# Exploring an antibody interface on a bacterial cupin protein

The site on this bacterial cupin domain-containing protein posed a mixed chemical problem. Aromatic and aliphatic side chains lay among charged ones, beside loops with exposed backbone groups. A binder had to cover nonpolar surface while offering partners to the polar groups it stripped of water.

Target sequence: MSSLESKSFSTPDETRRFADKGAAEMVVLAGDTVFKDRFEPGWRWSEHVRPLAGTDTCQSPHLLYVVSGRMHFLMDGGTEGEVGPNEVARIEPGHDAWVVGDDACVLVDFGASATYALPAQRTAGAKA

Starting antibody Fv: VH: EVKLVESGGGLVKLGGSLKLSCAASGFTFSTYSISWVRQTPEKRLELVAAISGSGSKTYYPDTVKGLFTISRDNAKNTLYLQMSRLKSEDTALYYCTRRGYNMLTGEQSAYWGQGTSVTVSS VL: DIVLTQSTSSLSASLGDRVTITCRASQDVSKYLSWYQQRPDGTVKLLIYYADRLQSGVPSRFSGSGSGTDYSLTITNLEQEDIATYFCQQLREYPWTTFGGGTKLEIK

Structure prediction before any mutation:
């Protein structure tokens, strides 16, 4: 039967800086990829990511848990919500998001692991 | 697979009009901004128009403002460029282009069609 | 309109050389600047995004730098396949974008 596997975001498999105002730490566990993201104060998807993404709003799904700080979401249909510490949220494609207040937002995102983006399956320019 | 296919180019007289099309497939067309970029005989790349995914925002450089109109039909996954009062300097290879970005991996992408040629003759 | 100026339109270099291509923006583009390679056959390839991030599959001899209005692309250990025209592109304001005039690189 399969074993126990555990990893720490203190020694991640990869660290990646966002274009601006943040970074992600990645661990891969038995084929699942999990990110711990830090978004700095003033971060907003439509300001910092949209110029690169080329979409009106973020088209990535998320299943996330907020460790600290707060993130506000505006959905394309006009629904809004705010997620704060110890809260879990499912965010569907089609949204803008921004850090609330003067504290960084730290969260764990399990949604990226839903694609099981293994190194052999990654291709340049495959996702937006 | 992302695919962009331009059509509608050809030979047109000075002062004439021409409408270009770009057929898109392999992605959710309505969510992406798309641009028309031309390459002149001198090999310069120039933006001629851009349009947001919803179609609510358009951009034109001064050289074509009032002369070219970008539009999109999101139901047909098709981008258009209406050109009018064509001048010799509008002779170029016209591309439609799209970008993308994976925030979690930090990787950007860029997609270009093969282009459609427009020649303006006297 | 944000104008990008590549002050050198053509340059010649030897195999193994280090070359630097510059791009100046008429206003701050906040590192929303990309570098493209166009080969003689017309194919266009993204090399660098966000001023200094290397695209997957691009050799590490390519690098980008800069901020504000001043940006550069550096190629070290120049190889025959690097014969191309290099363009900068700014992406500061969605959905708008503009390009530099290009720098043609030749190997002597």
């Amino acid at each position: 039967m399969s074993s126990l596997e555990s990893k720490s975001f203190s020694t991640p498999d990869e660290t990646r800086r966002f274009a601006d105002k943040g970074a992600a730490e990645m661990v891969v566990l038995a084929g699942d990829t999990v990110f711990k993201d830090r978004f700095e104060p003033g971060w907003r998807w439509s300001e910092h990511v949209r110029p690169l993404a080329g979409t009106d709003t973020c088209q990535s799904p998320h299943l996330l848990y907020v460790v600290s700080g707060r993130m506000h979401f505006l959905m394309d249909g006009g629904t809004e919500g705010e997620v704060g510490p110890n809260e879990v949220a499912r965010i569907e494609p089609g949204h803008d998001a921004w850090v609330v207040g003067d504290d960084a937002c730290v969260l764990v995102d399990f949604g990226a692991s839903a694609t099981y983006a293994l190194p052999a399956q990654r291709t340049a320019g495959a996702k937006a | 697979e992302v695919k962009l296919v331009e059509s509608g180019g050809g030979l047109v007289k000075l002062g004439g009009s021409l409408k270009l099309s770009c057929a898109a497939s392999g992605f959710t067309f309505s969510t992406y901004s798309i641009s028309w970029v031309r390459q002149t005989p001198e090999k310069r790349l120039e933006l001629v128009a851009a349009i947001s995914g919803s179609g609510s925002k358009t951009y034109y450089p001064d050289t074509v403002k009032g002369l070219f109109t970008i539009s999109r039909d999101n139901a047909k996954n098709t981008l258009y460029l209406q050109m009018s009062r064509l001048k010799s300097e509008d002779t170029a290879l016209y591309y439609c282009t799209r970008r993308g970005y994976n925030m979690l991996t930090g990787e950007q992408s860029a997609y270009w069609g093969q282009g459609t040629s427009v020649t303006v003759s006297s | 309109d944000i104008v990008l100026t590549q002050s050198t339109s053509s340059l010649s270099a030897s195999l193994g050389d280090r070359v630097t291509i510059t791009c100046r923006a008429s206003q701050d583009v906040s590192k929303y600047l990309s570098w493209y390679q166009q080969r003689p056959d017309g194919t266009v390839k993204l090399l660098i995004y966000y001023a200094d991030r290397l695209q997957s599959g691009v050799p590490s001899r390519f690098s980008g730098s800069g901020s504000g209005t001043d940006y550069s692309l550096t190629i070290t250990n120049l190889e025959q396949e690097d014969i191309a025209t290099y363009f900068c592109q700014q992406l500061r304001e969605y959905p708008w974008t503009t390009f530099g005039g290009g720098t043609k690189l030749e190997i002597k």

All structures and outcomes described here came from computation, and none was measured in an experiment. The prefixes H: and L: mark the antibody's heavy and light chains, and residues without a prefix belong to the target. Numbering is sequential along each chain. Each variant was built on and compared with the template, meaning the best design so far.

## Variant 1: H:Tyr32 to His, H:Gly53 to Asp, H:Tyr111 to Ile

This variant was predicted to bind far more weakly than the starting design, which remained the template. There, H:Tyr32 in CDR-H1 rested against Thr55, the backbone of H:Gly53 in CDR-H2 hydrogen-bonded to Asp56, and H:Tyr111 only grazed Ala126. An aspartate beside Asp56 may have caused repulsion, but the variant could not be placed reliably on the target.

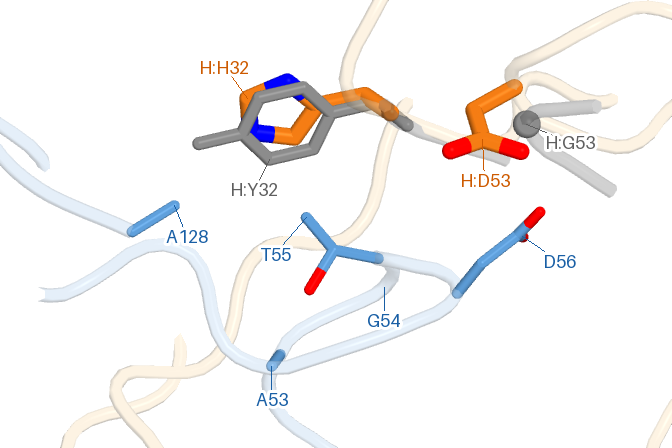
H:Tyr32 to His and H:Gly53 to Asp are overlaid on the template's pose near Thr55 and Asp56, with old side chains gray, new ones orange and target residues blue. Dashes in these pictures mark polar contacts in a single prediction; the description keeps to bonds found in a majority of the models.

## Variant 2: H:Ser54 to Trp, H:Asn102 to Gln, L:Tyr50 to Trp

These replacements were computed to be strongly unfavorable and were dropped. H:Ser54 had hydrogen-bonded to Asp56, while L:Tyr50 in CDR-L2 lay against Ala19 and bonded to its backbone. H:Asn102 hardly reached the target. No dependable complex emerged, though both tryptophans removed a hydroxyl and added bulk, which plausibly disturbed those polar contacts.

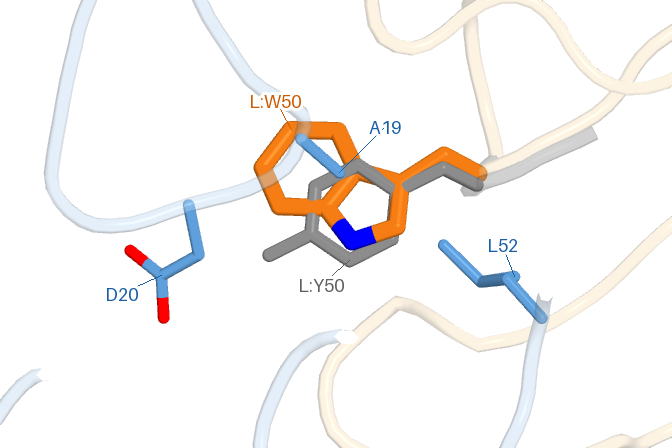
L:Tyr50 to Trp is shown with Ala19, Asp20 and Leu52.

## Variant 3: H:Thr31 to Gln, H:Arg99 to Gln, H:Thr105 to Lys, L:Arg92 to Gly

Much weaker binding was predicted, so the template stood. H:Arg99 in CDR-H3 had hydrogen-bonded to the Pro51 backbone and leaned on Gly54. H:Thr31 had met Gln59 and shared a backbone hydrogen bond with Asp56, while the other two positions were marginal. Glutamine may have lacked the reach of H:Arg99, although the new binding geometry was uncertain.

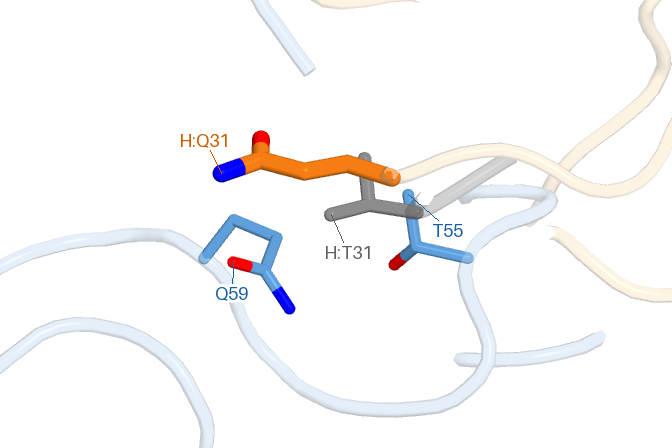
H:Thr31 to Gln is overlaid on the template's pose beside Thr55 and Gln59.

## Variant 4: H:Gly53 to Pro, H:Tyr101 to Thr, L:Arg53 to Lys

The combination was computed to be highly unfavorable and was discarded. H:Tyr101 had covered Val49, Leu52 and Ala53 in the target's helical stretch, and L:Arg53 had bonded to the backbone of Arg17 and Phe18. Threonine offers less surface than tyrosine, and proline lacks the backbone NH that H:Gly53 could donate to Asp56. Either loss could have mattered, but no reliable structure was available to check.

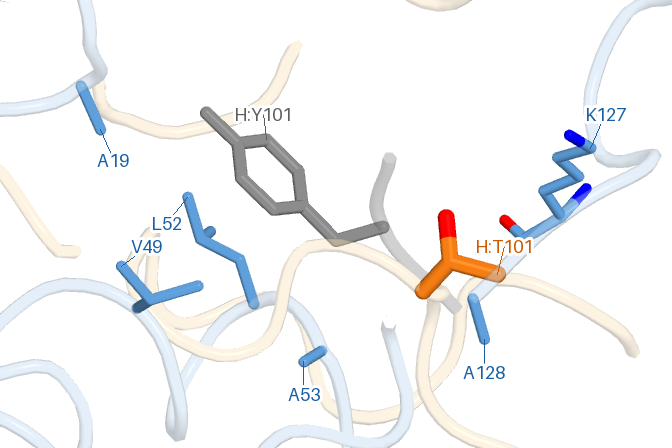
H:Tyr101 to Thr is superimposed on the template's pose near Ala19, Val49, Leu52 and Ala53.

## Variant 5: H:Asn102 to Asp, H:Leu104 to Phe, L:Tyr32 to Phe

This variant was predicted to bind more tightly and became the template, with all three replacements carried forward. H:Leu104 had touched Phe35 and Ala112, whereas the phenylalanine lay against Phe35 and Asp37 on the target's strands. Its broad ring may have suited the aromatic neighbor better. In CDR-L1, L:Phe32 gave up the tyrosine's hydrogen bond to the His48 backbone but still covered His48, Pro51 and Leu52. H:Asp102 made no lasting contact.

The antibody also shifted, bringing H:Met103 against Val49 and breaking the backbone bond between H:Thr31 and Asp56. The gain could not be assigned to any one replacement.

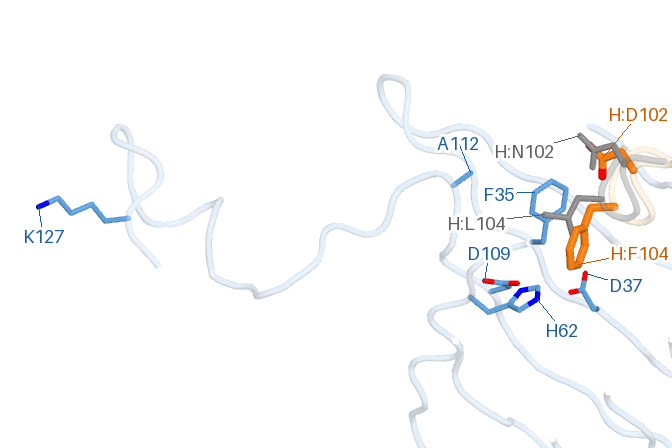
H:Leu104 to Phe and H:Asn102 to Asp appear with Phe35, Asp37, Ala112 and Lys127.

## Variant 6: H:Ser52 to Arg, H:Tyr101 to Thr, L:Phe32 to Leu, L:Arg53 to Trp

Predicted binding was far weaker than for variant 5, which stayed the template. In it, H:Tyr101 and L:Phe32 both lay on the helical stretch, and the tyrosine also bonded to the Ala19 backbone. L:Arg53 bonded to the backbone of Phe18 and Ala19 despite the nearby positive charge of Arg17, and H:Ser52 just brushed Asp56. The variant had no trustworthy placement, but removing both rings probably cost nonpolar contact.

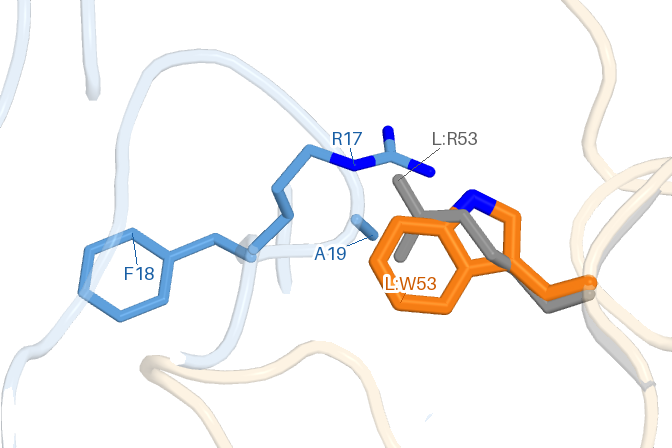
L:Arg53 to Trp is overlaid on the template's pose beside Arg17, Phe18 and Ala19.

## Variant 7: H:Tyr101 to His, H:Met103 to Phe, H:Phe104 to His, L:Tyr50 to Asp

This set was computed to be very unfavorable and was not kept. H:Met103 had nestled among Phe18, Trp43 and Val49, where a rigid ring might fit less easily than a flexible chain. The histidines made two largely nonpolar contacts more polar, and aspartate removed the ring that had rested on Ala19. These explanations remained tentative because the complex could not be modelled with confidence.

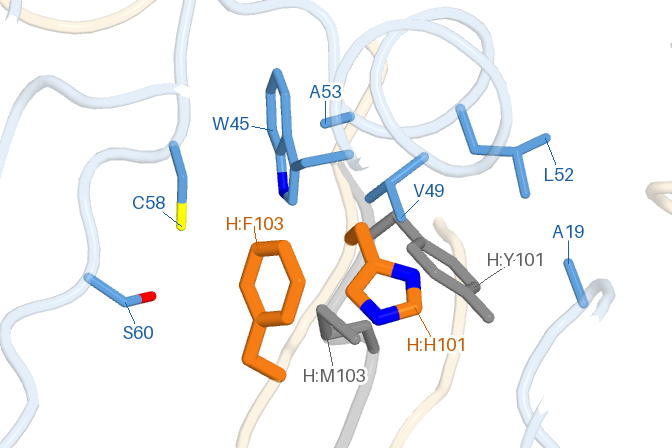
H:Met103 to Phe and H:Tyr101 to His are laid onto the template's pose near Trp45, Val49, Leu52 and Ala53.

## Variant 8: H:Gly100 to Met, H:Thr105 to Gln, L:Phe32 to Leu

The variant was predicted to bind much more weakly and was set aside. Methionine, like H:Gly100, only skimmed Leu52 and Ala53, and H:Gln105 kept the existing bond from its backbone to Arg16. L:Leu32 retained Pro51 and Leu52 but lost His48, and the antibody moved. That suggested a role for the ring at L:32, without isolating it.

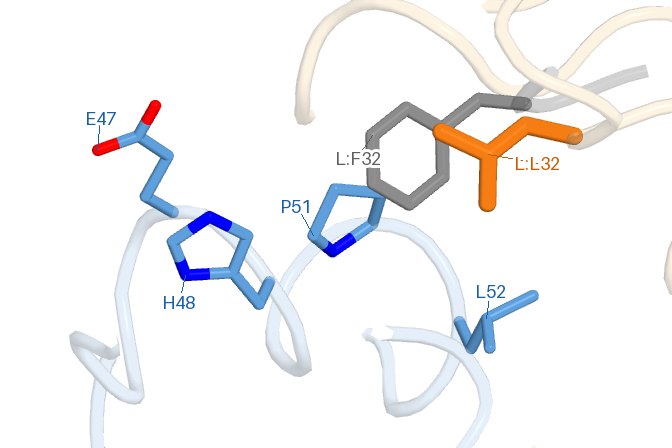
L:Phe32 to Leu is shown with Glu47, His48, Pro51 and Leu52.

## Variant 9: H:Arg99 to Gly, H:Thr105 to Arg, L:Phe32 to His

Together these were computed to be strongly unfavorable, leaving the template unchanged. Glycine removed the side chain that had reached the Pro51 backbone, arginine added positive charge at a position bonded to Arg16, and histidine put a more polar ring where phenylalanine had met Pro51 and Leu52. Each was a plausible cost, though the new contacts could not be established.

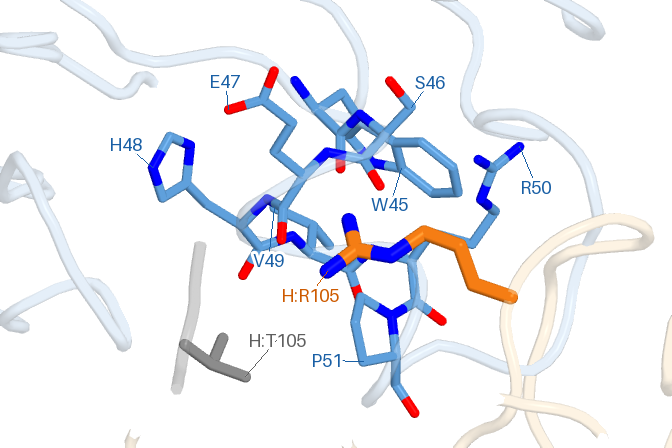
H:Thr105 to Arg is overlaid on the template's pose, with target residues Trp45 through Pro51 drawn.

## Variant 10: H:Thr31 to Gln, H:Met103 to Pro, H:Thr105 to Lys

Binding was predicted to weaken greatly, and variant 5 was retained. H:Pro103 still met Phe18 but lost the methionine's contacts with Trp43 and Val49. H:Gln31 stayed marginal near Thr55 and Gln59, and H:Lys105 preserved the backbone bond to Arg16. The pose changed, and H:Ser33 lost its backbone-to-backbone bond with Gly54. Proline was perhaps too short and constrained for this hydrophobic patch.

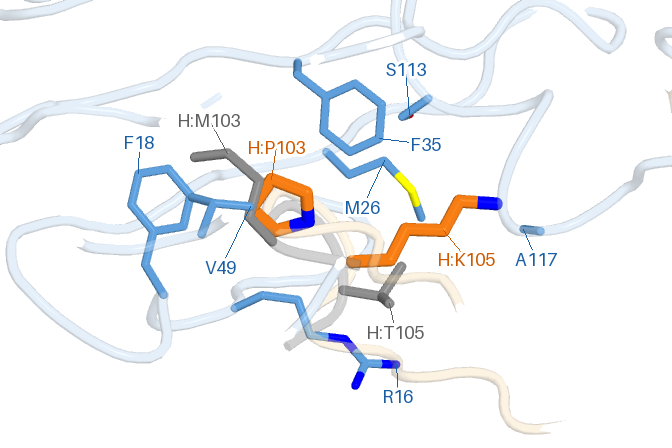
H:Met103 to Pro and H:Thr105 to Lys appear with Arg16, Phe18, Phe35 and Val49.

## Variant 11: H:Gly100 to Arg, H:Tyr101 to Trp, L:Phe32 to Trp

These enlargements were computed to be highly unfavorable and were dropped. All three positions had bordered Leu52, the glycine loosely and the two rings closely. Crowding around that residue was a reasonable inference, but the variant gave no credible pose in which to see it.

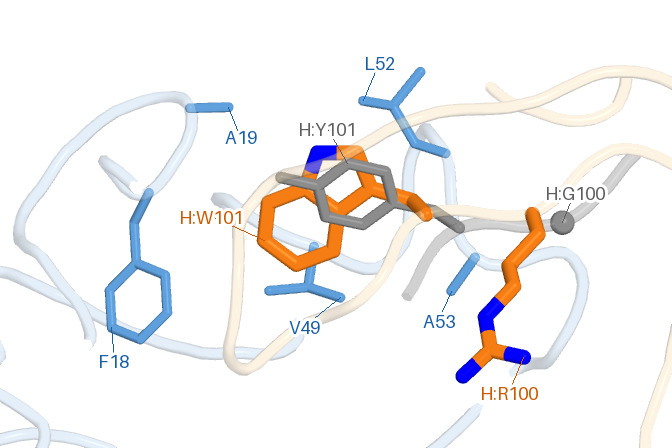
H:Tyr101 to Trp and H:Gly100 to Arg are shown with Phe18, Ala19, Val49, Leu52 and Ala53.

## Variant 12: H:Thr31 to Ile, H:Gly106 to Leu, L:Ser30 to Arg, L:Pro95 to Leu

This variant was predicted to bind more tightly, and all four replacements entered the template. The old residues had made little or no contact. Now H:Ile31 lay against Thr55 and Gln59, H:Leu106 rested on Arg16, and L:Arg30 formed a salt bridge with Glu47. L:Leu95 had no persistent contact that would explain a contribution.

Elsewhere, the H:Phe104 backbone gained a hydrogen bond to Arg16, while H:Lys57 came near the like-charged Arg50. The added contacts apparently outweighed any repulsion, although their individual shares were unknown.

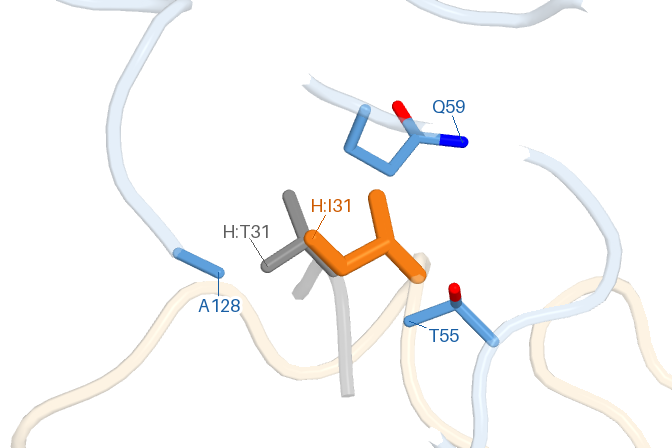
H:Thr31 to Ile is shown beside Thr55 and Gln59.

## Variant 13: H:Tyr32 to Leu, H:Leu106 to Trp, L:Arg30 to Tyr

Against variant 12, this set was computed to be very unfavorable and was rejected. L:Tyr30 lost the Glu47 salt bridge, and H:Leu32 only grazed Thr55, where tyrosine had sat firmly. As the antibody shifted, H:Ile31 left Thr55, H:Arg99 left Gly54 and H:Met103 left Phe18. H:Trp106 reached Phe18 as well as Arg16, and H:Lys57 gained a salt bridge with Asp56, but these additions evidently did not compensate.

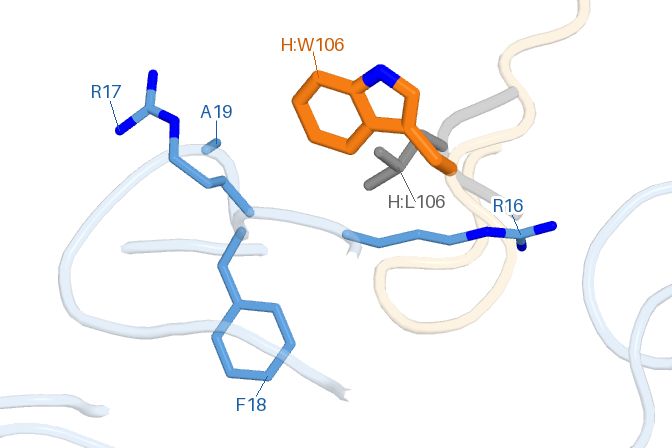
H:Leu106 to Trp appears with Arg16, Arg17, Phe18 and Ala19.

## Variant 14: H:Ser54 to Arg, H:Met103 to Leu, L:Phe32 to Val

The variant was predicted to bind far more weakly, so the template held. H:Arg54 turned a faint contact with Asp56 into salt bridges with Asp56 and Asp76. However, H:Leu103 kept only Phe18, losing Trp43 and Val49, and L:Val32 lost His48 and Pro51 and scarcely reached Leu52. Salt bridges carry a cost in shed water and probably could not repay the lost nonpolar contact.

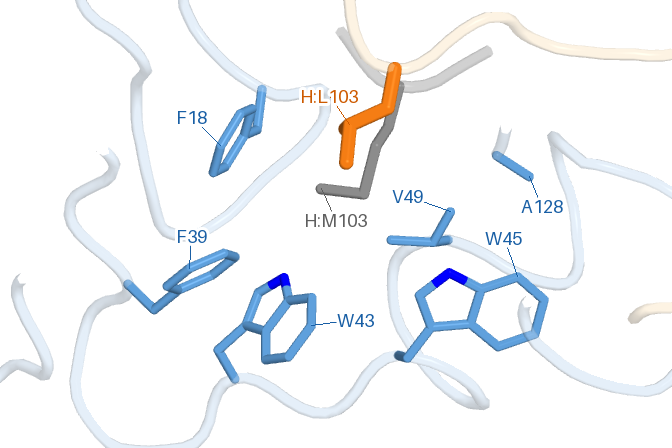
H:Met103 to Leu is shown among Phe18, Phe39, Trp43, Trp45 and Val49.

## The resulting design

Variant 12 was the best overall, with a confidently modelled interface, and was predicted to bind far more tightly than the start. It combined H:Thr31 to Ile, H:Asn102 to Asp, H:Leu104 to Phe, H:Gly106 to Leu, L:Ser30 to Arg, L:Tyr32 to Phe and L:Pro95 to Leu.

Final sequence: VH: EVKLVESGGGLVKLGGSLKLSCAASGFTFSIYSISWVRQTPEKRLELVAAISGSGSKTYYPDTVKGLFTISRDNAKNTLYLQMSRLKSEDTALYYCTRRGYDMFTLEQSAYWGQGTSVTVSS VL: DIVLTQSTSSLSASLGDRVTITCRASQDVRKFLSWYQQRPDGTVKLLIYYADRLQSGVPSRFSGSGSGTDYSLTITNLEQEDIATYFCQQLREYLWTTFGGGTKLEIK

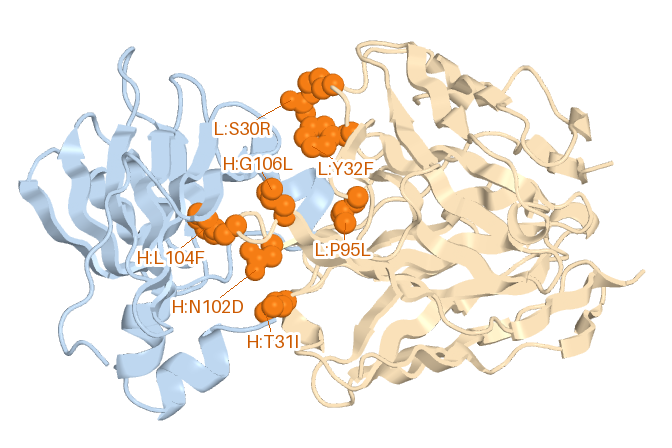
The whole final complex is shown with the target pale blue, the binder pale orange and side chains that differ from the start as orange spheres.

## What this target wants from a binder

The predictions favored a closely fitted nonpolar center. H:Tyr101 and L:Phe32 laid six-membered rings on the helical stretch around Leu52, flexible H:Met103 reached Phe18, Trp43 and Val49, and H:Phe104 covered Phe18, Ala24, Phe35 and Asp37.

Around it, the favored designs kept hydrogen bonds to the target's backbone: H:Ser33 to Gly54, H:Arg99 to Pro51, L:Arg53 to Phe18 and L:Tyr94 to Asp56. The best design extended the rim with aliphatic side chains at H:31 and H:106 and a positive charge at L:30 facing Glu47.

The predictions disfavored sets that shrank, enlarged or added histidine in place of the central rings, replaced H:Met103, shortened H:Arg99, or enlarged the small CDR-H2 residues beside Asp56. Because replacements always came in groups, these preferences remained inferences, but overall the predictions favored adding contacts at the rim while preserving the fit at the center.